Antibody Fv designs against a bacterial capsular biosynthesis protein

Target, a bacterial capsular biosynthesis protein (possibly one domain of it): MMDSFKEGGKKFVFDIDGVIALKREDLDYSQAQPNEKMIRIINALHDMGNTIALFTARGYVTGIDWSDVTKDQMERWGVKYDKLIMGKPNADYYVDDKNLNVEQLYDIFEE

Starting Fv, numbered sequentially along each chain: VH: EVQLVESGGGLVQPGKSLKLSCEASGFTFSLLNMHWVRQAPGRGLESVAYINDDESNTKYADAVKGRFTVSRDNAKNLLFLQMNILKSEDTAMYYCARLLSGRPYWGQGTMVTVSS VL: DIQMTQSPSSLPASLGDRVTINCQASQDIYKLLNWYQQKPGKAPKLLIYYATRLADGVPSRFSGSGSGRDSSFTISSLESEDIGSYYCQQNGKGRETFGPGTKLEIK

All structures and outcomes here are computed predictions; none is measured.

1. The mutant has methionine in place of VH Leu99, lysine in place of both VH Arg103 and VL Asp28, and alanine in place of VL Tyr30. In the starting design, the first incumbent, Arg103 forms salt bridges with target Asp72 and Glu75, while Tyr30 hydrogen-bonds to target Asp28 and rests against target Trp66. The other two hardly reach the target. Predicted binding is far weaker. Neither lysine holds a contact, and Ala30 only grazes target Ile64. The losses at VH 103 and VL 30 are the likely causes, though neither is isolated.

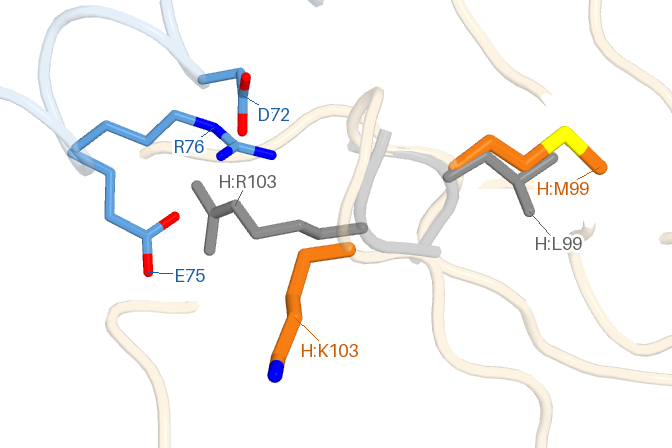
Lysine in place of VH Arg103 and methionine in place of VH Leu99, with old side chains gray, new ones orange, and target Asp72, Glu75 and Arg76 blue. Dashes in these pictures mark polar contacts in a single prediction; the text follows the consensus of the predictions, so the two can differ.

2. Aspartate goes in place of VL Leu32, which lies against target Ile64 and Trp66. The mutant is a far poorer predicted binder, with no reliably modelled complex. Burying a charge against this hydrophobic patch is probably costly.

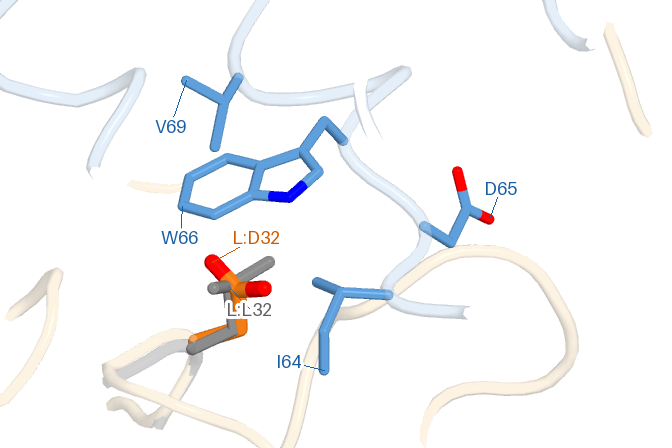
Aspartate in place of VL Leu32, overlaid on the incumbent's pose, with target Ile64, Asp65, Trp66 and Val69.

3. This mutant has proline in place of VH Asp54, a salt-bridge partner of target Lys83. Predicted binding is much weaker, and the Fv's placement is uncertain. Proline removes the charge and may also distort CDR-H2; either could account for the drop.

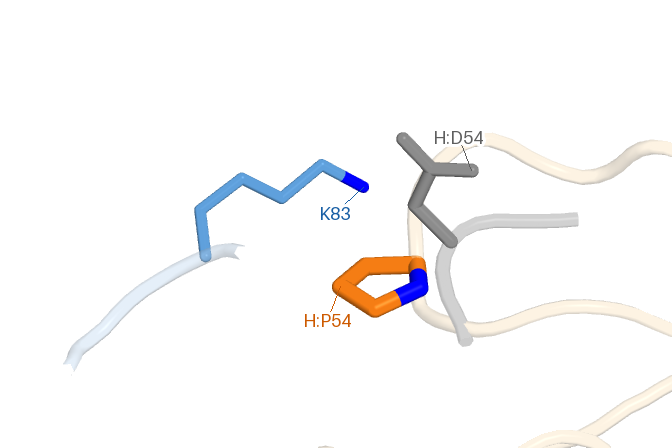
Proline in place of VH Asp54, overlaid on the incumbent's pose, with target Lys83.

4. The changes are phenylalanine in place of VH Tyr50, asparagine in place of both VH Asp53 and VH Arg103, and lysine in place of VL Tyr30. VH Tyr50 has no lasting contact, but Asp53 pairs with target Lys83, Arg103 with target Asp72 and Glu75, and Tyr30 meets target Asp28 and Trp66. The result is a far poorer predicted binder. Its modelled position is too doubtful to show new contacts, but giving up charge pairs and an aromatic contact together plausibly explains the loss.

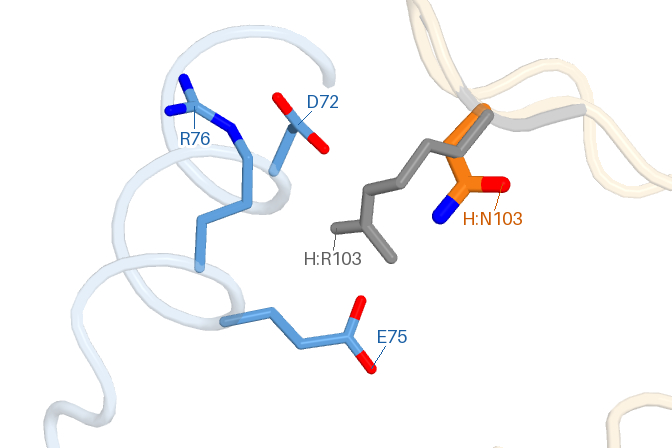
Asparagine in place of VH Arg103, overlaid on the incumbent's pose, with target Asp72, Glu75 and Arg76.

5. Tyrosine goes in place of VH Leu32, lysine in place of VH Leu100, histidine in place of VH Arg103, and asparagine in place of VL Tyr30. Both leucines touch target Lys71, Leu100 and Arg103 meet target Asp72, Arg103 also pairs with target Glu75, and Tyr30 covers target Asp28 and Trp66. Predicted binding is weaker. Tyr32 hydrogen-bonds to target Glu75 and His103 to target Asp72, Lys100 pairs with target Asp65, and Asn30 keeps only target Trp66. These contacts apparently fail to repay the losses, but no single change can be blamed.

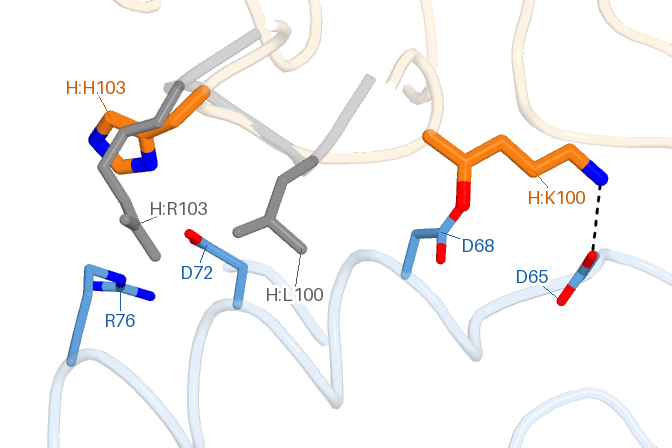
Lysine in place of VH Leu100 and histidine in place of VH Arg103, with the incumbent overlaid on the new pose beside target Asp65, Asp68, Asp72 and Arg76.

6. The only change is lysine in place of VH Arg103, the partner of target Asp72 and Glu75. This mutant is a poorer predicted binder. Lys103 merely brushes target Asp72, and nearby VH Leu100 and Ser101 lose their packing against target Lys71 and Val69. Positive charge alone seems insufficient: arginine's broad guanidinium group can span neighbouring carboxylates more readily than lysine's amine.

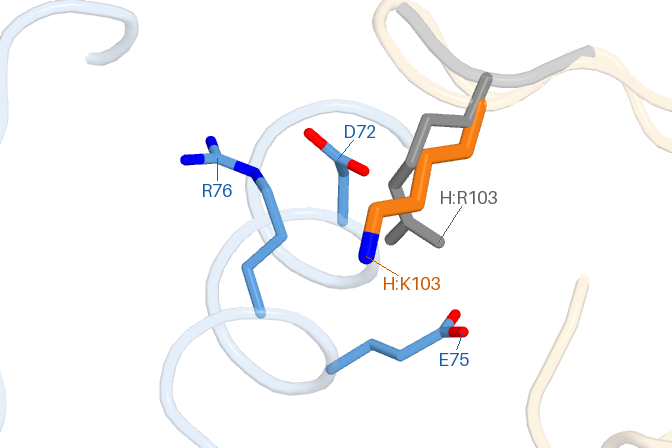
Lysine in place of VH Arg103, with target Asp72, Glu75 and Arg76.

7. Phenylalanine stands in place of VH Asp53, which forms a salt bridge with target Lys83. Predicted binding is far weaker, and no dependable arrangement emerges. A bulky, uncharged ring probably suits this lysine-flanked spot much less than a small acid does.

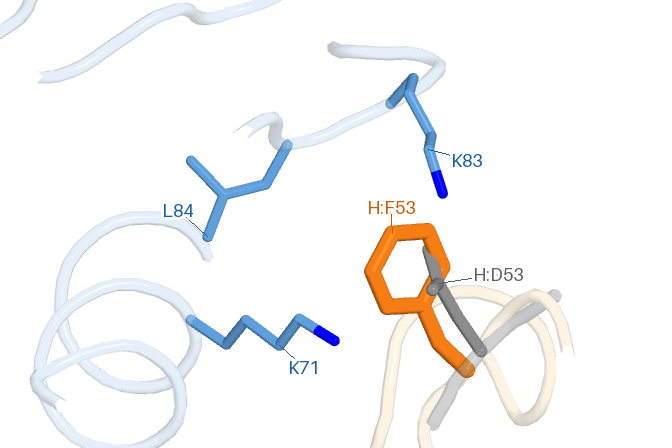
Phenylalanine in place of VH Asp53, overlaid on the incumbent's pose, with target Lys71, Lys83 and Leu84.

8. The mutant carries glutamine in place of VH Ser101, which sits against target Val69. It is a much poorer predicted binder and cannot be placed with confidence. There may be too little room for the longer side chain where CDR-H3 meets the target helix.

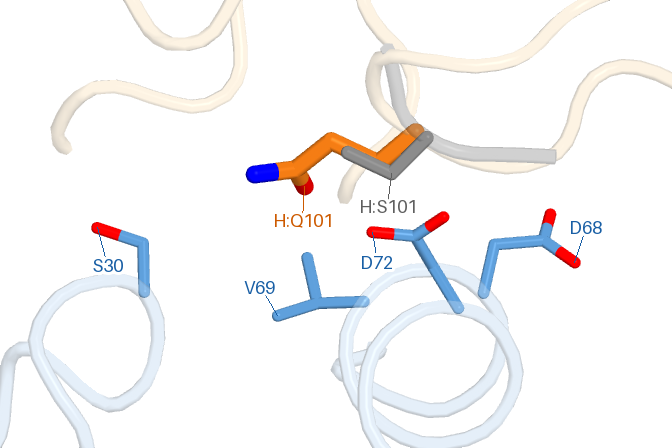
Glutamine in place of VH Ser101, overlaid on the incumbent's pose, with target Ser30, Asp68, Val69 and Asp72.

9. Isoleucine goes in place of VH Asn33, glutamate in place of VL Asp28, and phenylalanine in place of both VL Leu32 and VL Glu96. Asn33 hydrogen-bonds to target Ser67, Asp68 and Lys71; VL Asp28 grazes target Ile64; Leu32 contacts target Ile64 and Trp66; and Glu96 lies near the like charge of target Asp68. Predicted binding is far weaker, with no trustworthy model of the complex. Losing the asparagine's hydrogen bonds is one plausible cause, and crowding at VL 32 another.

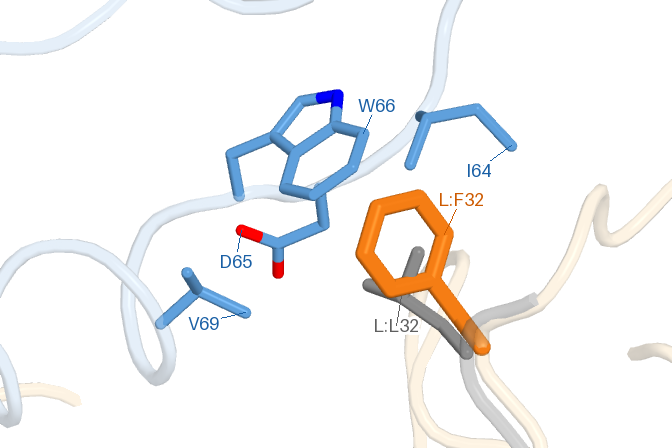
Phenylalanine in place of VL Leu32, overlaid on the incumbent's pose, with target Ile64, Asp65, Trp66 and Val69.

10. Here valine is in place of VL Asp28, which only skims target Ile64. The mutant is a poorer predicted binder. Valine is just as peripheral, but VL Tyr30 shifts its packing from target Asp28 to Ile64, VL Leu32 loses target Ile64, and VL Arg53 loses a hydrogen bond to target Ser30. Its own contacts do not explain the result, which may be indirect.

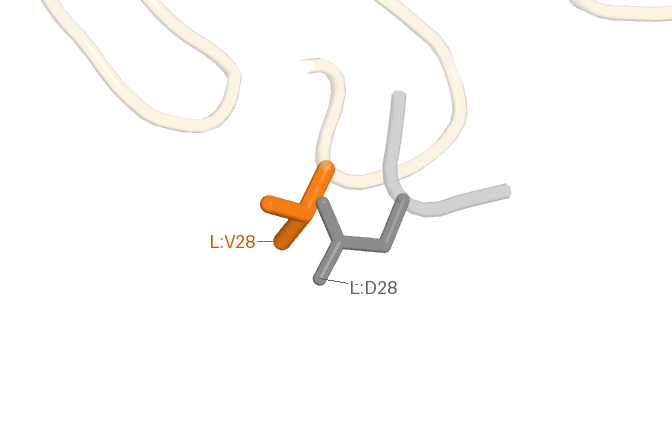
Valine in place of VL Asp28, with no target residue near enough to draw.

11. The changes are aspartate in place of both VH Ser101 and VL Asn91, serine in place of VL Tyr50, and glycine in place of VL Lys93. Ser101 touches target Val69, Tyr50 target Ser30 and Val69, and Lys93 target Ile64, while Asn91 just reaches target Asp65. Predicted binding is weaker. Asp101 keeps the valine contact but sits beside target Asp72, Asp91 lies near target Asp68, and the smaller residues at VL 50 and 93 make little contact. Charge repulsion and lost packing probably both contribute.

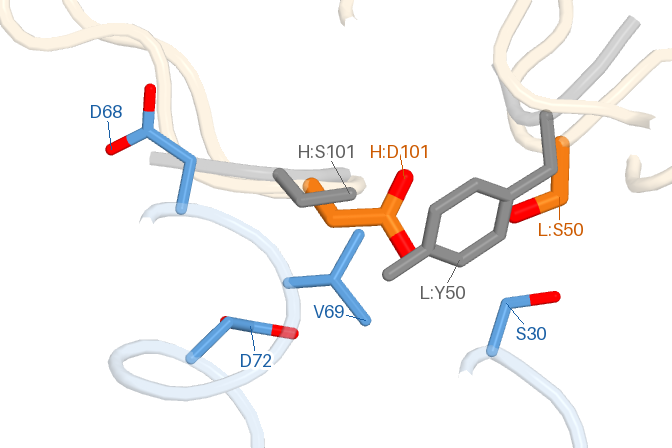
Aspartate in place of VH Ser101 and serine in place of VL Tyr50, with target Ser30, Asp68, Val69 and Asp72.

12. Isoleucine goes in place of VH Arg103, which pairs with target Asp72 and Glu75 but lies near the like charge of target Arg76. The result is a far poorer predicted binder whose position is unresolved. Any relief from repulsion seems outweighed by the lost salt bridges. Lysine's milder loss in mutant 6 suggests that both charge and shape matter here.

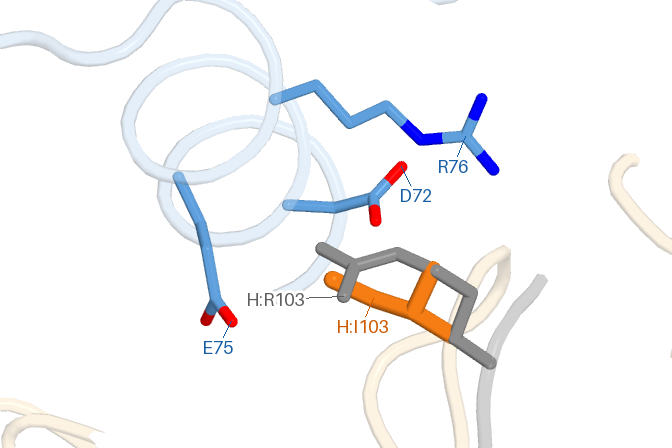
Isoleucine in place of VH Arg103, with target Asp72, Glu75 and Arg76.

13. This mutant has arginine in place of both VH Ser30 and VL Glu96, serine in place of VH Gly102, and asparagine in place of VL Lys31. Glu96 lies near target Asp68, and the others have no lasting contact. Predicted binding is stronger, and the mutant becomes the incumbent with all four changes. Arg96 forms salt bridges with target Asp65 and Asp68, and Arg30 engages the side chain and backbone of target Asp82. Ser102 hydrogen-bonds to target Asp72, and Asn31 to target Asp28 and Ser30, although VL Arg53 lets go of that serine. Turning repulsion into attraction at VL 96 probably helps, but every change adds contacts and none can take sole credit.

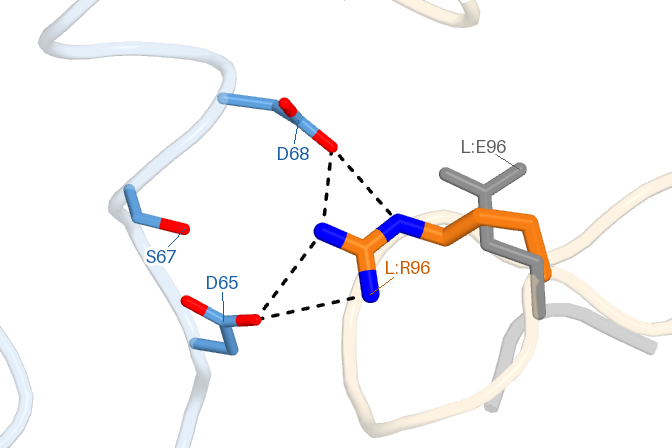
Arginine in place of VL Glu96, with target Asp65, Ser67 and Asp68.

14. Alanine stands in place of VL Gly92, whose backbone hydrogen-bonds to that of target Asp65. Predicted binding is about the same, so the incumbent keeps glycine. Ala92 preserves the bond and touches target Ile64, while VL Leu32 loses its contact there, perhaps an even trade.

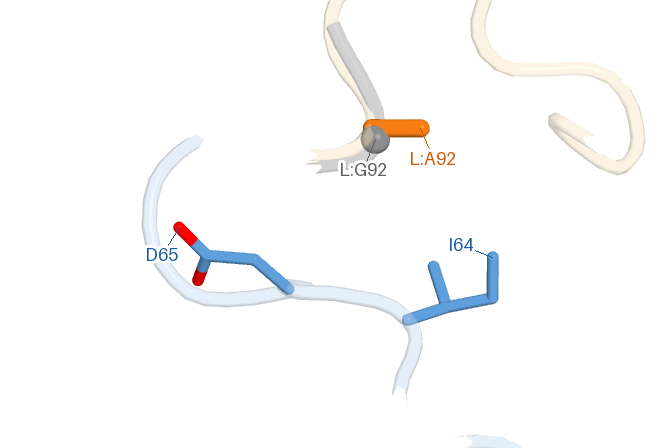
Alanine in place of VL Gly92, with target Ile64 and Asp65.

15. The change is glycine in place of VH Leu32, which leans on target Lys71. Predicted binding is essentially unchanged, and the incumbent stays. Gly32 scarcely reaches the lysine, but VH Asp53 gains a salt bridge to it, amid other gains and losses nearby. The leucine's packing appears to be dispensable or readily compensated.

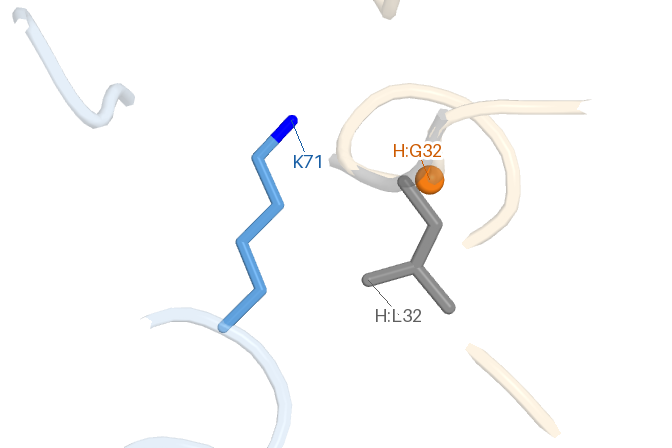
Glycine in place of VH Leu32, with target Lys71.

16. Serine goes in place of VH Arg30, tyrosine in place of VH Leu32, proline in place of VH Ser102, and leucine in place of VL Gly92. The old residues contact target Asp82, Lys71, Asp72 and Asp65, respectively. This is a far poorer predicted binder, with no reliable placement. Serine cannot form the arginine's salt bridge, proline has neither a hydroxyl nor a backbone NH to donate, and leucine may crowd CDR-L3. Any of these could contribute.

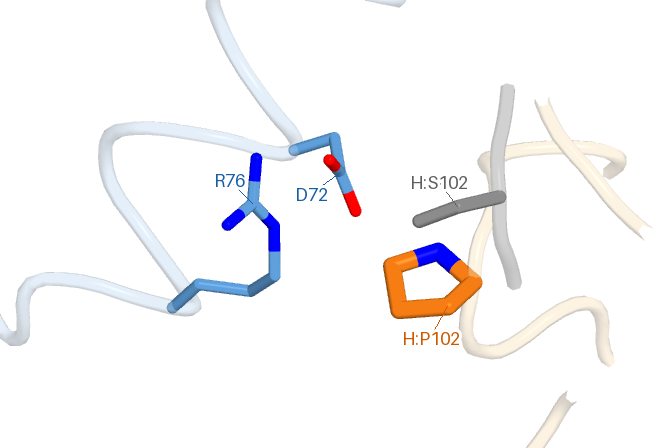
Proline in place of VH Ser102, with target Asp72 and Arg76.

17. The mutant has leucine in place of both VH Asp54 and VL Arg96, phenylalanine in place of VH Leu100, and isoleucine in place of VL Tyr30. Asp54 pairs with target Lys83 and Arg96 with target Asp65 and Asp68; Leu100 touches target Asp72, and Tyr30 target Asp28 and Trp66. Predicted binding is much weaker. Phe100 lies against target Lys71 and Asp72 and Ile30 against target Ile64, but the new leucines make little or no contact, and VH Asp53 also loses target Lys83. Nonpolar packing seems a poor substitute for these charge pairs.

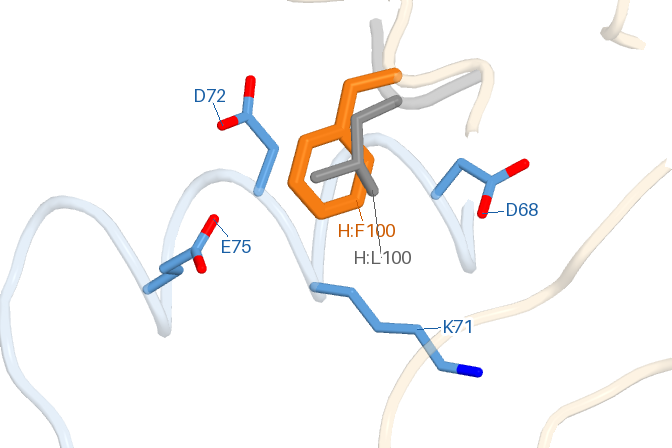
Phenylalanine in place of VH Leu100, with target Asp68, Lys71, Asp72 and Glu75.

18. The only change is tyrosine in place of VH Leu32, which rests on target Lys71. The mutant is a better predicted binder and becomes the incumbent. Tyr32 keeps that packing and adds a hydrogen bond to target Glu75. VH Asp53 gains a salt bridge to target Lys71, while VH Arg103 loses both its bridge to target Asp72 and its charge conflict with target Arg76. The gain probably comes from a hydroxyl that neither leucine nor glycine offers, which suggests that the accompanying changes caused the losses in mutants 5 and 16.

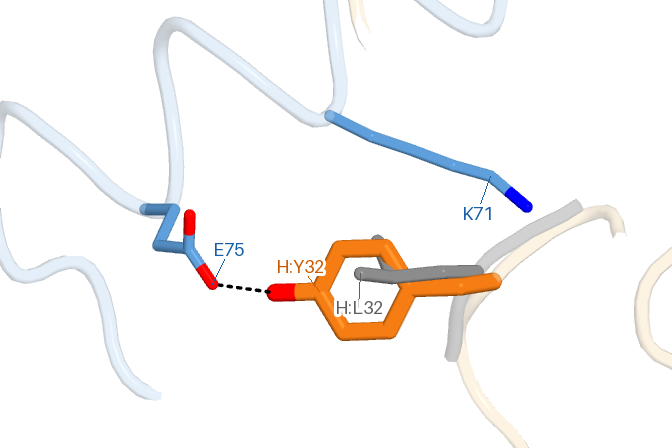
Tyrosine in place of VH Leu32, with target Lys71 and Glu75.

Mutant 18 is the best design overall, a far better predicted binder than the start, with a confidently modelled interface. It carries VH Arg30, Tyr32 and Ser102, and VL Asn31 and Arg96.

Final Fv: VH: EVQLVESGGGLVQPGKSLKLSCEASGFTFRLYNMHWVRQAPGRGLESVAYINDDESNTKYADAVKGRFTVSRDNAKNLLFLQMNILKSEDTAMYYCARLLSSRPYWGQGTMVTVSS VL: DIQMTQSPSSLPASLGDRVTINCQASQDIYNLLNWYQQKPGKAPKLLIYYATRLADGVPSRFSGSGSGRDSSFTISSLESEDIGSYYCQQNGKGRRTFGPGTKLEIK

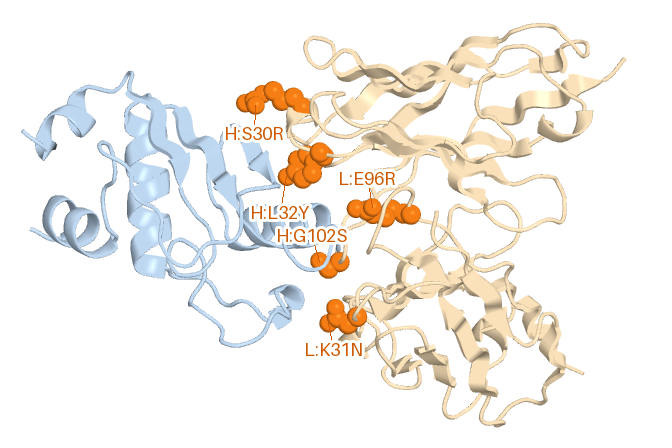
The whole final complex, with the target pale blue, the Fv pale orange, and side chains that differ from the start as orange spheres.

The predictions favor a binder that matches this largely acidic site charge by charge. Arginines face the acids: VL 96 at target Asp65 and Asp68, VH 98 and 103 at target Glu75, and VH 30 at target Asp82. Aspartates at VH 53 and 54 answer target Lys83, with the former also reaching target Lys71.

They also favor hydrogen-bonding side chains around those pairs: VH Tyr32 for target Glu75, VH Asn33 for target Ser67, Asp68 and Lys71, VH Ser102 for target Asp72, and VL Asn31 for target Asp28 and Ser30. The gain from VH Arg30 and Ser102 and VL Asn31 and Arg96 is shown only as a group. The patch around target Trp66 and Val69 takes aromatic or aliphatic cover from VL Tyr30, Leu32 and Tyr50, while VH Leu31 covers target Tyr81. Either glycine or alanine at VL 92 keeps the backbone bond to target Asp65.

For predicted binding, the things to avoid are an acid at VL 32 or beside the target's aspartates, nonpolar residues in place of salt-bridge partners, and even lysine at VH 103. Proline at VH 54, glutamine at VH 101 and valine at VL 28 are also disfavored, the last despite making almost no contact.